# Mutating an antibody Fv against a Methanobacterium repeat domain

The target comes from a bacterial repeat domain-containing protein of Methanobacterium.

Target sequence: MTCQVRIHAGDNGSVSPQGEFEVEQSSHVYILAEPEPGYQVEMWYINGNQLYGGTKQFRVTAINNELEIRVTFSRTQ

Starting Fv: VH: QVQLQQSGPGLVKPSQTLSLTCAISGDSDSGGIKIRNWIRQSPSRGLEWLGRIYYKIEGLNDYALSVKSRITINPDTSKNQFSLQLNSVTPEDTAVYYCAREERTEDSEESIWGQGTLVTVSS VL: DIQMTQSPSSLSASVGDRVTITCRASQTVSHLLAWYQQKPGKAPKLLIYAASNLQSGVPSRFSGSGSGTDFTLTISSLQPEDFATYYCQQNYSSYTFGQGTKVEIK

Co-folded model of the target and the binder:
Amino acid sequence: MTCQVRIHAGDNGSVSPQGEFEVEQSSHVYILAEPEPGYQVEMWYINGNQLYGGTKQFRVTAINNELEIRVTFSRTQ
Amino acid sequence: QVQLQQSGPGLVKPSQTLSLTCAISGDSDSGGIKIRNWIRQSPSRGLEWLGRIYYKIEGLNDYALSVKSRITINPDTSKNQFSLQLNSVTPEDTAVYYCAREERTEDSEESIWGQGTLVTVSS
Amino acid sequence: DIQMTQSPSSLSASVGDRVTITCRASQTVSHLLAWYQQKPGKAPKLLIYAASNLQSGVPSRFSGSGSGTDFTLTISSLQPEDFATYYCQQNYSSYTFGQGTKVEIK
């Protein structure tokens, strides 16, 4: 059983890992955002749903057949 | 059908830790985001959100400022449960405590609450 | 934190009346506003999410409107089972609730 993972960053930063890949079901996916200088994490989205909290990193367990993750960045001021 | 069952003691002495557990049954995996909350209700404060965690996501715990220094919410994924610990309680922490489970999908939102647990903080 | 202020704090009404309850946020919450109904001794029950969407199983006499800072819950024709306390709640950020509106029988 696999989960299709898609991870992408908006403008003004990057995310690791990035792109499309597959993992085994119940695997842990570790995500790290790296804002460009002068920017911070604005928002995380998983499967189109906004998550609260502006941390740079977290871990998600792959429990569905698809996992889409997006991150946006905003100026620190 | 999703159901939430709360457990834990109803009487806690001042300065000790309030501990409650919420067990979730009838829930299914979906493409949505599942949020697990603790809320309390008292005559003096009304309804007060305490904090949340996300099902199968670690590192995004979020707590109300009023309790942030004293609260911990932990998952127990193997039992499909989550817990509340509130340290250093005073009589002002006396309330009915609720757990709640939200699910958000692209097209819908659902919020299911536990039955409530009256916790009295008294000597 | 975003403060939610409900008006009125209580009201008396008869079966069949149109009831309107308002909720004002101290800053914009976009459309991210829910309405809950609570009866004595019971947990709150979700009626309306995202300002205007009726939760499954909720009678169509309930409706919600508004965005930004000003929101309204309307019961078009009050029924005996609608006597309860109603709360608004923003879920734009750290959740906060209004102080409640008690709807009583006249």
């Amino acid at each position: 059983m696999t989960c299709q993972v898609r991870i992408h960053a908006g403008d003004n930063g990057s995310v690791s890992p990035q792109g499309e890949f597959e993992v085994e079901q119940s695997s842990h996916v570790y995500i790290l955002a790296e804002p460009e200088p002068g920017y911070q994490v604005e928002m995380w989205y998983i499967n189109g749903n906004q998550l609260y909290g502006g941390t740079k990193q977290f871990r998600v367990t792959a429990i569905n057949n698809e996992l889409e993750i997006r991150v946006t960045f905003s100026r620190t001021q | 059908q999703v159901q939430l069952q709360q457990s834990g003691p109803g009487l806690v002495k001042p300065s000790q830790t309030l501990s409650l557990t919420c067990a979730i049954s009838g829930d299914s995996d979906s493409g949505g985001i599942k949020i697990r909350n603790w809320i309390r209700q008292s005559p003096s404060r009304g309804l007060e959100w305490l904090g949340r965690i996300y099902y199968k996501i670690e590192g995004l715990n979020d707590y109300a400022l009023s309790v942030k220094s004293r609260i911990t919410i932990n998952p127990d994924t193997s039992k499909n449960q989550f817990s509340l610990q509130l340290n250093s309680v005073t009589p002002e922490d006396t309330a009915v405590y609720y757990c709640a489970r939200e699910e958000r999908t692209e097209d819908s939102e659902e919020s299911i609450w536990g039955q409530g647990t009256l916790v009295t903080v008294s000597s | 934190d975003i403060q939610m202020t409900q008006s009125p704090s209580s009201l008396s009404a008869s079966v069949g009346d149109r009831v309107t309850i308002t909720c004002r946020a101290s800053q914009t919450v976009s459309h991210l506003l829910a309405w809950y109904q609570q009866k004595p001794g019971k947990a709150p029950k979700l009626l309306i999410y995202a300002a205007s969407n009726l939760q499954s199983g909720v009678p169509s006499r309930f409706s919600g409107s508004g965005s930004g800072t000003d929101f309204t819950l309307t019961i078009s024709s009050l029924q005996p089972e609608d006597f309860a306390t109603y709360y608004c709640q923003q879920n734009y950020s750290s959740y906060t609730f209004g102080q409640g509106t008690k709807v009583e029988i006249k």

Binder residues carry H: (heavy chain) or L: (light chain), and target residues have no prefix. Numbering is sequential along each chain. All structures and binding effects here are computed by a predictive model, not measured.

The starting design sits mainly on the target's strands, through CDR-H2. H:K56 and H:E58 pair backbone to backbone with T61 and R59, and H:E58 also forms a salt bridge to R59. H:I33, H:Y54, H:I57 and H:L60 cover a hydrophobic patch of I46, L51, F58 and V60. Residues from CDR-H2, CDR-H3 and CDR-L3 surround the target's loop residue Y52. Each mutant is built on, and compared with, the working design, the best so far.

## H:G59→D

H:G59, in CDR-H2, grazes target T55, Q57 and F58. The predicted effect of aspartate is strongly negative, and the mutation is dropped. No reliable pose emerges, perhaps because a side chain cannot fit so close to the target strand.

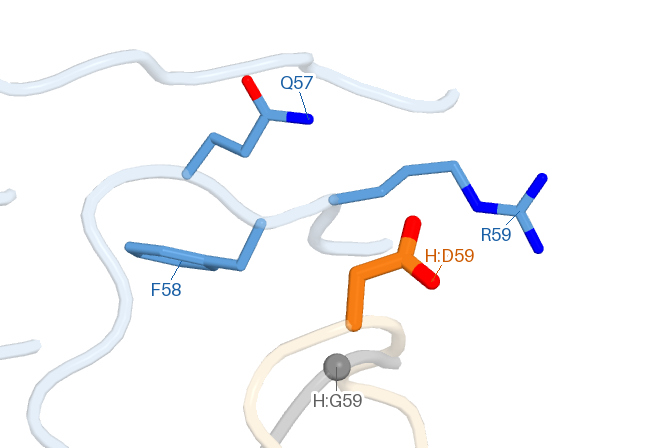
H:G59→D near target Q57, F58 and R59, with the old side chain in gray, the new one in orange and target residues in blue. Throughout, dashed lines are the polar contacts of just the one model drawn; the discussion ignores those that don't recur across predictions.

## H:G32→L

H:G32, in CDR-H1, has no consistent target contact. Leucine leaves the score essentially unchanged and is not kept. It brushes target N49, and the pose shifts: H:K56 loses T61, H:R104 gains a backbone hydrogen bond with Q50, and H:Y54 moves its bond from the Y52 backbone to that of L51. The gains and losses seem to cancel.

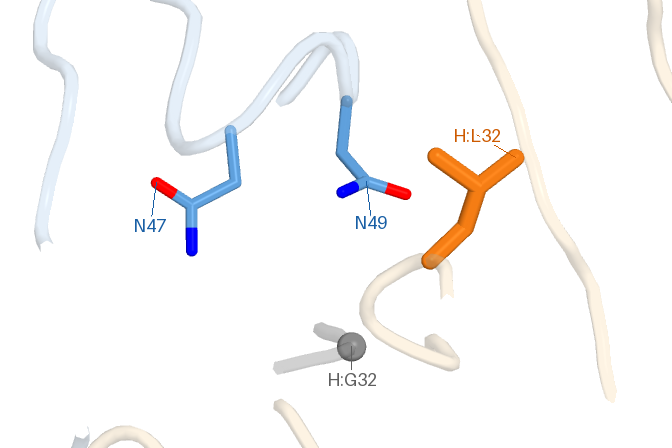
H:G32→L beside target N47 and N49.

## L:Y92→G

L:Y92, in CDR-L3, lightly touches target Q50 and Y52. The glycine mutant is superior by the score and becomes the working design. L:G92 only skims Y52, but L:S93 now packs against it. L:Y95 loses its packing there, and H:R104 and L:N91 lose their hydrogen bonds to Y52. Removing the ring may let the loop settle more comfortably, though the contacts alone do not explain the gain.

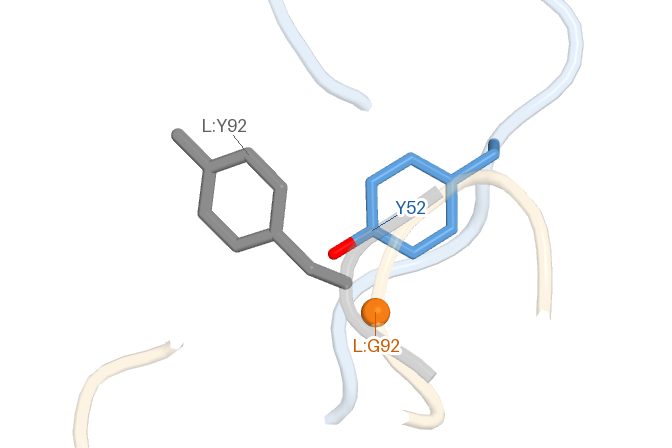
L:Y92→G beside target Y52.

## H:S30→A

H:S30, in CDR-H1, makes marginal contact with target N64. Alanine is predicted to stabilize the complex and is carried forward. It lightly touches both I63 and N64, while framework residue H:D62 gains packing on G53. A small nonpolar group may suit the edge of I63 better than a hydroxyl.

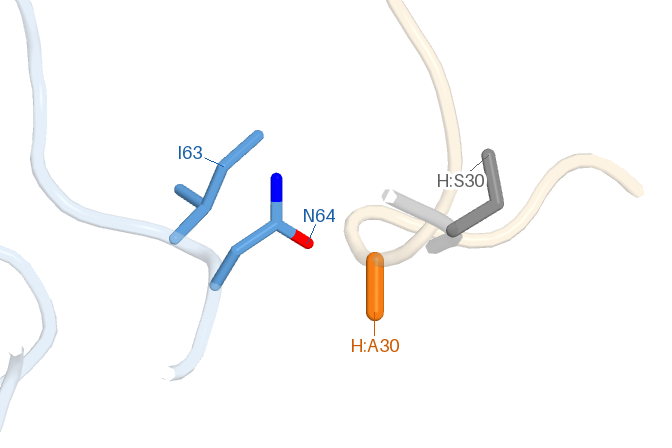
H:S30→A near target I63 and N64.

## H:Y54→L and H:G59→D

In CDR-H2, H:Y54 packs against target L51 and hydrogen-bonds to the Y52 backbone, while H:G59 skims T55, Q57 and F58. The double mutant is far inferior by the score and is discarded. The model cannot place it with confidence. H:G59→D did this alone on the starting design, so the leucine's share is unknown.

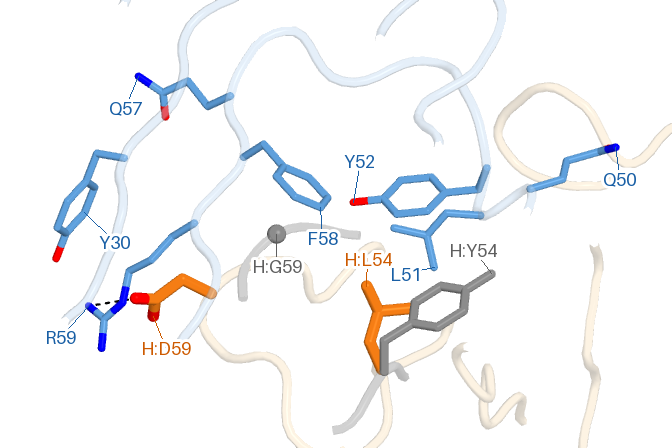
H:Y54→L and H:G59→D with target Y30, Q50, L51, Y52, Q57, F58 and R59.

## H:Y54→D

Here only H:Y54 changes, the residue that meets target L51 and the Y52 backbone. Aspartate is predicted to destabilize the complex severely, and tyrosine stays. The pose becomes uncertain. A short carboxylate is probably a poor partner for leucine and cannot reach as far as the tyrosine hydroxyl.

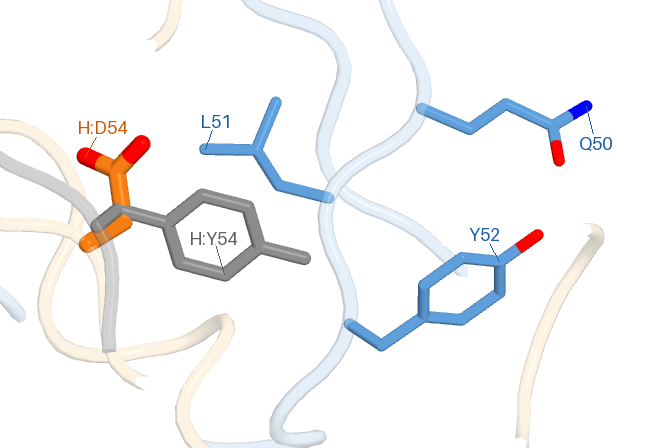
H:Y54→D laid onto the earlier pose, with target Q50, L51 and Y52.

## H:I57→A

H:I57, between the two backbone-paired residues of CDR-H2, rests on target F58 and V60. With alanine the predicted effect is sharply negative, so isoleucine remains. No dependable pose is found. A methyl group likely leaves this hydrophobic surface underfilled.

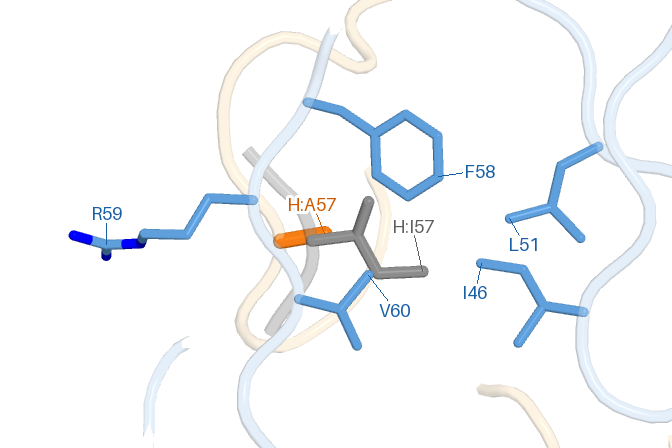
H:I57→A laid onto the earlier pose, with target I46, L51, F58, R59 and V60.

## H:G31→D

The backbone of H:G31, in CDR-H1, hydrogen-bonds to target N64. By the score the aspartate mutant is much inferior, and it is set aside. The bond gives way to a faint contact, and H:D62 loses G53. Glycine may permit a backbone shape that presents this loop to N64.

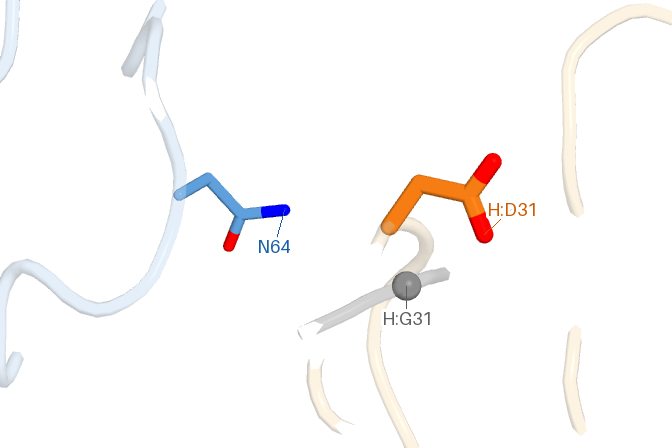
H:G31→D beside target N64.

## H:Y54→F

This mutation removes only the hydroxyl from H:Y54, whose contacts are target L51 and the Y52 backbone. The predicted effect is strongly negative, and the working design stands. Even with the ring intact, there is no trustworthy pose. This suggests that the hydroxyl's hydrogen bond to the target backbone helps fix the interface.

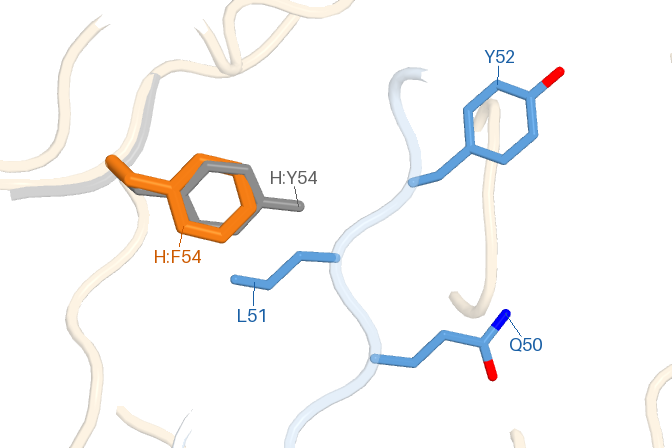
H:Y54→F with target Q50, L51 and Y52.

## H:G59→A

Alanine adds one methyl where H:G59 passes close to target T55, Q57 and F58. It is predicted to destabilize the complex greatly and is rejected. As with aspartate, the model finds no convincing pose. Charge alone therefore cannot explain both results, and tight space or a glycine-specific backbone conformation is more likely.

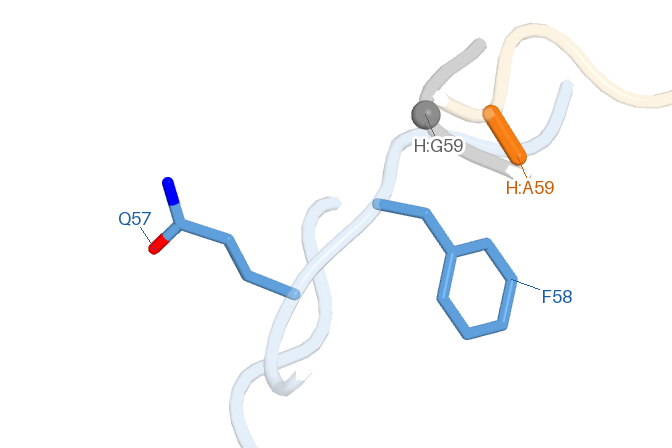
H:G59→A near target Q57 and F58.

## H:L60→W

H:L60, in CDR-H2, lies against target L51, T55 and F58. Tryptophan is inferior by the score, and leucine is retained. The indole keeps those contacts and adds W44 and G53, while CDR-H3 gains contacts with G48, Q50 and Y52. However, H:I33 loses N49, H:R52 loses Y52 and H:Y55 loses I63. The larger ring appears to fit at the expense of packing elsewhere.

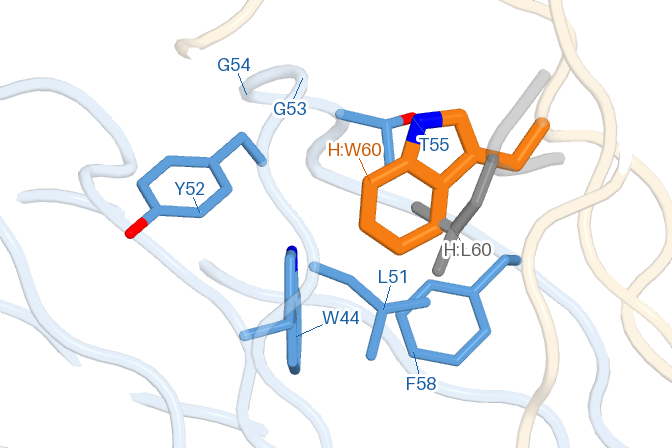
H:L60→W among target W44, L51, Y52, G53, G54, T55 and F58.

## H:Y54→N

Asparagine puts a neutral polar group where H:Y54 contacts target L51 and the Y52 backbone. The mutant is far inferior by the score and is not adopted. Its placement is unresolved. Together with aspartate and phenylalanine, this suggests that the site needs both the ring and a hydrogen-bonding group at its tip.

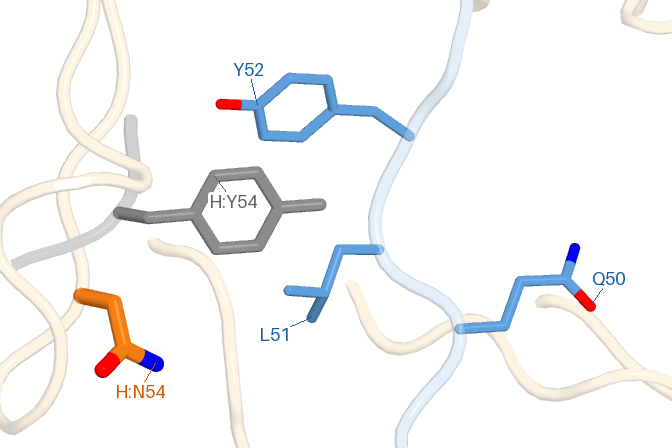
H:Y54→N with target Q50, L51 and Y52.

## H:R104→G

In the working design, H:R104 of CDR-H3 only brushes target N49. Glycine has a large negative predicted effect, so arginine stays. The position no longer touches the target consistently, but so small a loss hardly explains the result. Arginine may support the shape of CDR-H3 or offset its many acidic residues.

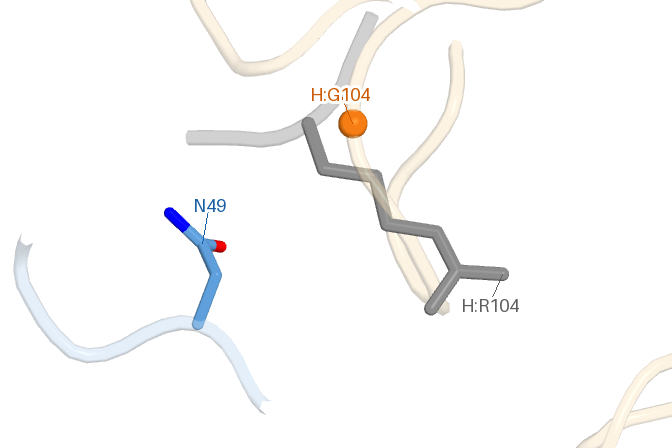
H:R104→G near target N49.

## H:G31→L and H:G59→W

H:G31 bonds to target N64 through its backbone, and H:G59 grazes T55, Q57 and F58. Together, leucine and tryptophan are predicted to destabilize the complex heavily, and neither is kept. No credible pose results. The two effects cannot be separated, though the outcome fits the earlier signs that both positions favor glycine.

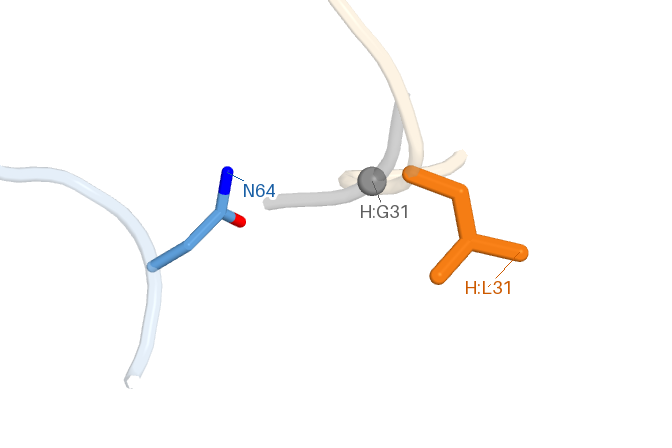
H:G31→L laid onto the earlier pose, beside target N64.

## L:L32→I and L:S94→P

Neither L:L32 in CDR-L1 nor L:S94 in CDR-L3 touches the target consistently. The pair's predicted effect is positive, and both enter the working design. The new residues also lack stable target contacts, yet H:G59 gains a backbone hydrogen bond to T55 and H:D62 packs on Y52. Proline may stiffen CDR-L3, or isoleucine may adjust packing within the Fv, but neither can be credited alone.

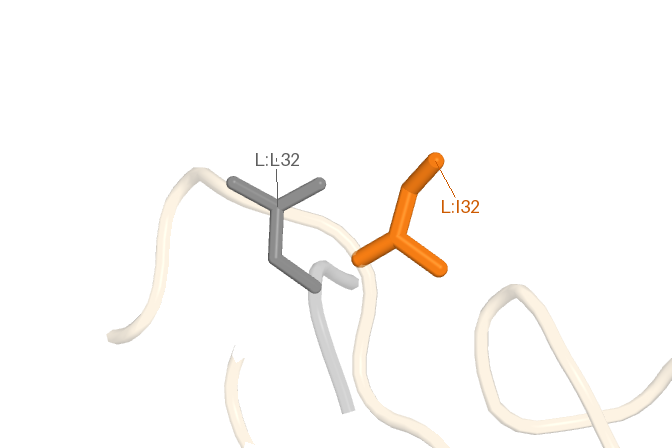
L:L32→I, with no target residue close enough to be drawn.

## H:A30→P

H:A30 lightly touches target I63 and N64. Proline makes the design much inferior by the score, and alanine is kept. Position 30 loses contact, the bond from H:G59 to T55 disappears, and H:D62 and L:S93 both leave Y52. New contacts with Q50, T55 and R59 do not compensate. Proline's constrained backbone may distort CDR-H1 in a way that serine and alanine do not.

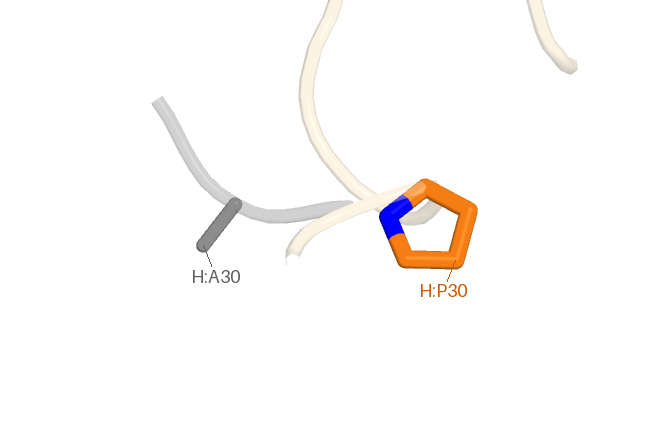
H:A30→P with the old binder laid onto the new pose and no target residue close enough to be drawn.

## H:E58→Q

H:E58, in CDR-H2, holds target R59 through a backbone hydrogen bond and a salt bridge. Glutamine is predicted to destabilize the complex substantially and is discarded. The Fv adopts a different pose, with H:Q58 pairing to the backbone of E22. Since the two side chains are similar in size, the charge probably helps select the strand containing R59.

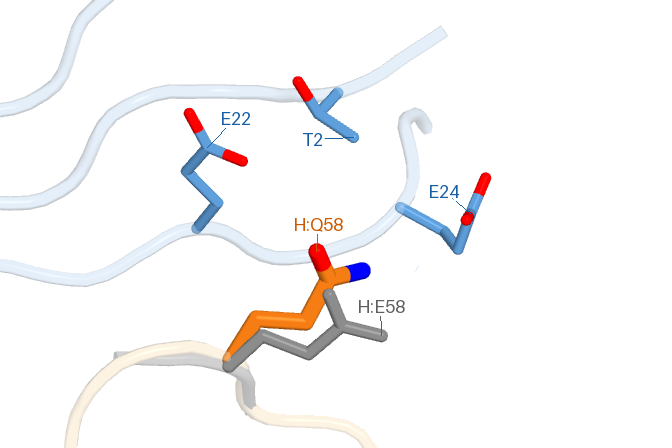
H:E58→Q with the old binder laid onto the new pose, near target T2, E22 and E24.

## The final design

The best design carries H:S30→A, L:L32→I, L:Y92→G and L:S94→P. It is far superior to the start by the score, and its predicted interface is confident.

Final Fv: VH: QVQLQQSGPGLVKPSQTLSLTCAISGDSDAGGIKIRNWIRQSPSRGLEWLGRIYYKIEGLNDYALSVKSRITINPDTSKNQFSLQLNSVTPEDTAVYYCAREERTEDSEESIWGQGTLVTVSS VL: DIQMTQSPSSLSASVGDRVTITCRASQTVSHILAWYQQKPGKAPKLLIYAASNLQSGVPSRFSGSGSGTDFTLTISSLQPEDFATYYCQQNGSPYTFGQGTKVEIK

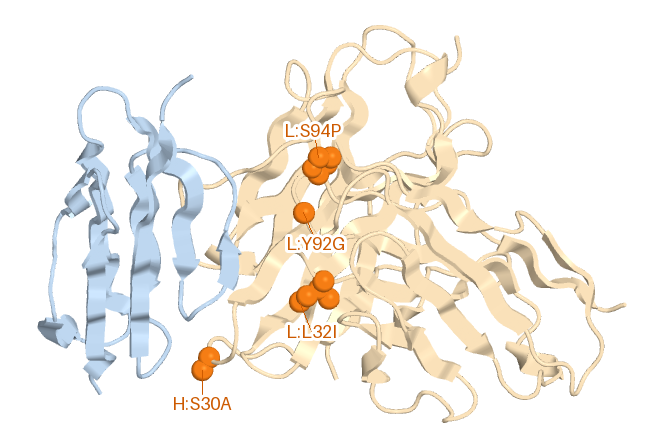
The final complex, with the target in pale blue, the binder in pale orange and side chains that differ from the start as orange spheres.

## What this target wants

The predictions favor a CDR-H2 that pairs with the target backbone through H:K56 and H:E58, with a negative charge facing R59. They favor tyrosine at H:54 for L51 and the Y52 backbone, a substantial aliphatic side chain at H:57 for F58 and V60, and leucine over tryptophan at H:60. H:I33 and H:Y55 complete the packing on I46 and I63, while H:R52, H:D62 and L:S93 surround Y52, though these positions were not varied.

Glycine is preferred at H:31 and H:59, whose backbones bond to N64 and T55, and arginine is worth keeping at H:104. The predicted gains come from the periphery: alanine at H:30, glycine at L:92, and the pair L:I32 and L:P94. The predictions argue against proline at H:30, side chains on the two bonding glycines, and removing the hydroxyl, hydrophobic bulk or charge that CDR-H2 presents to the target.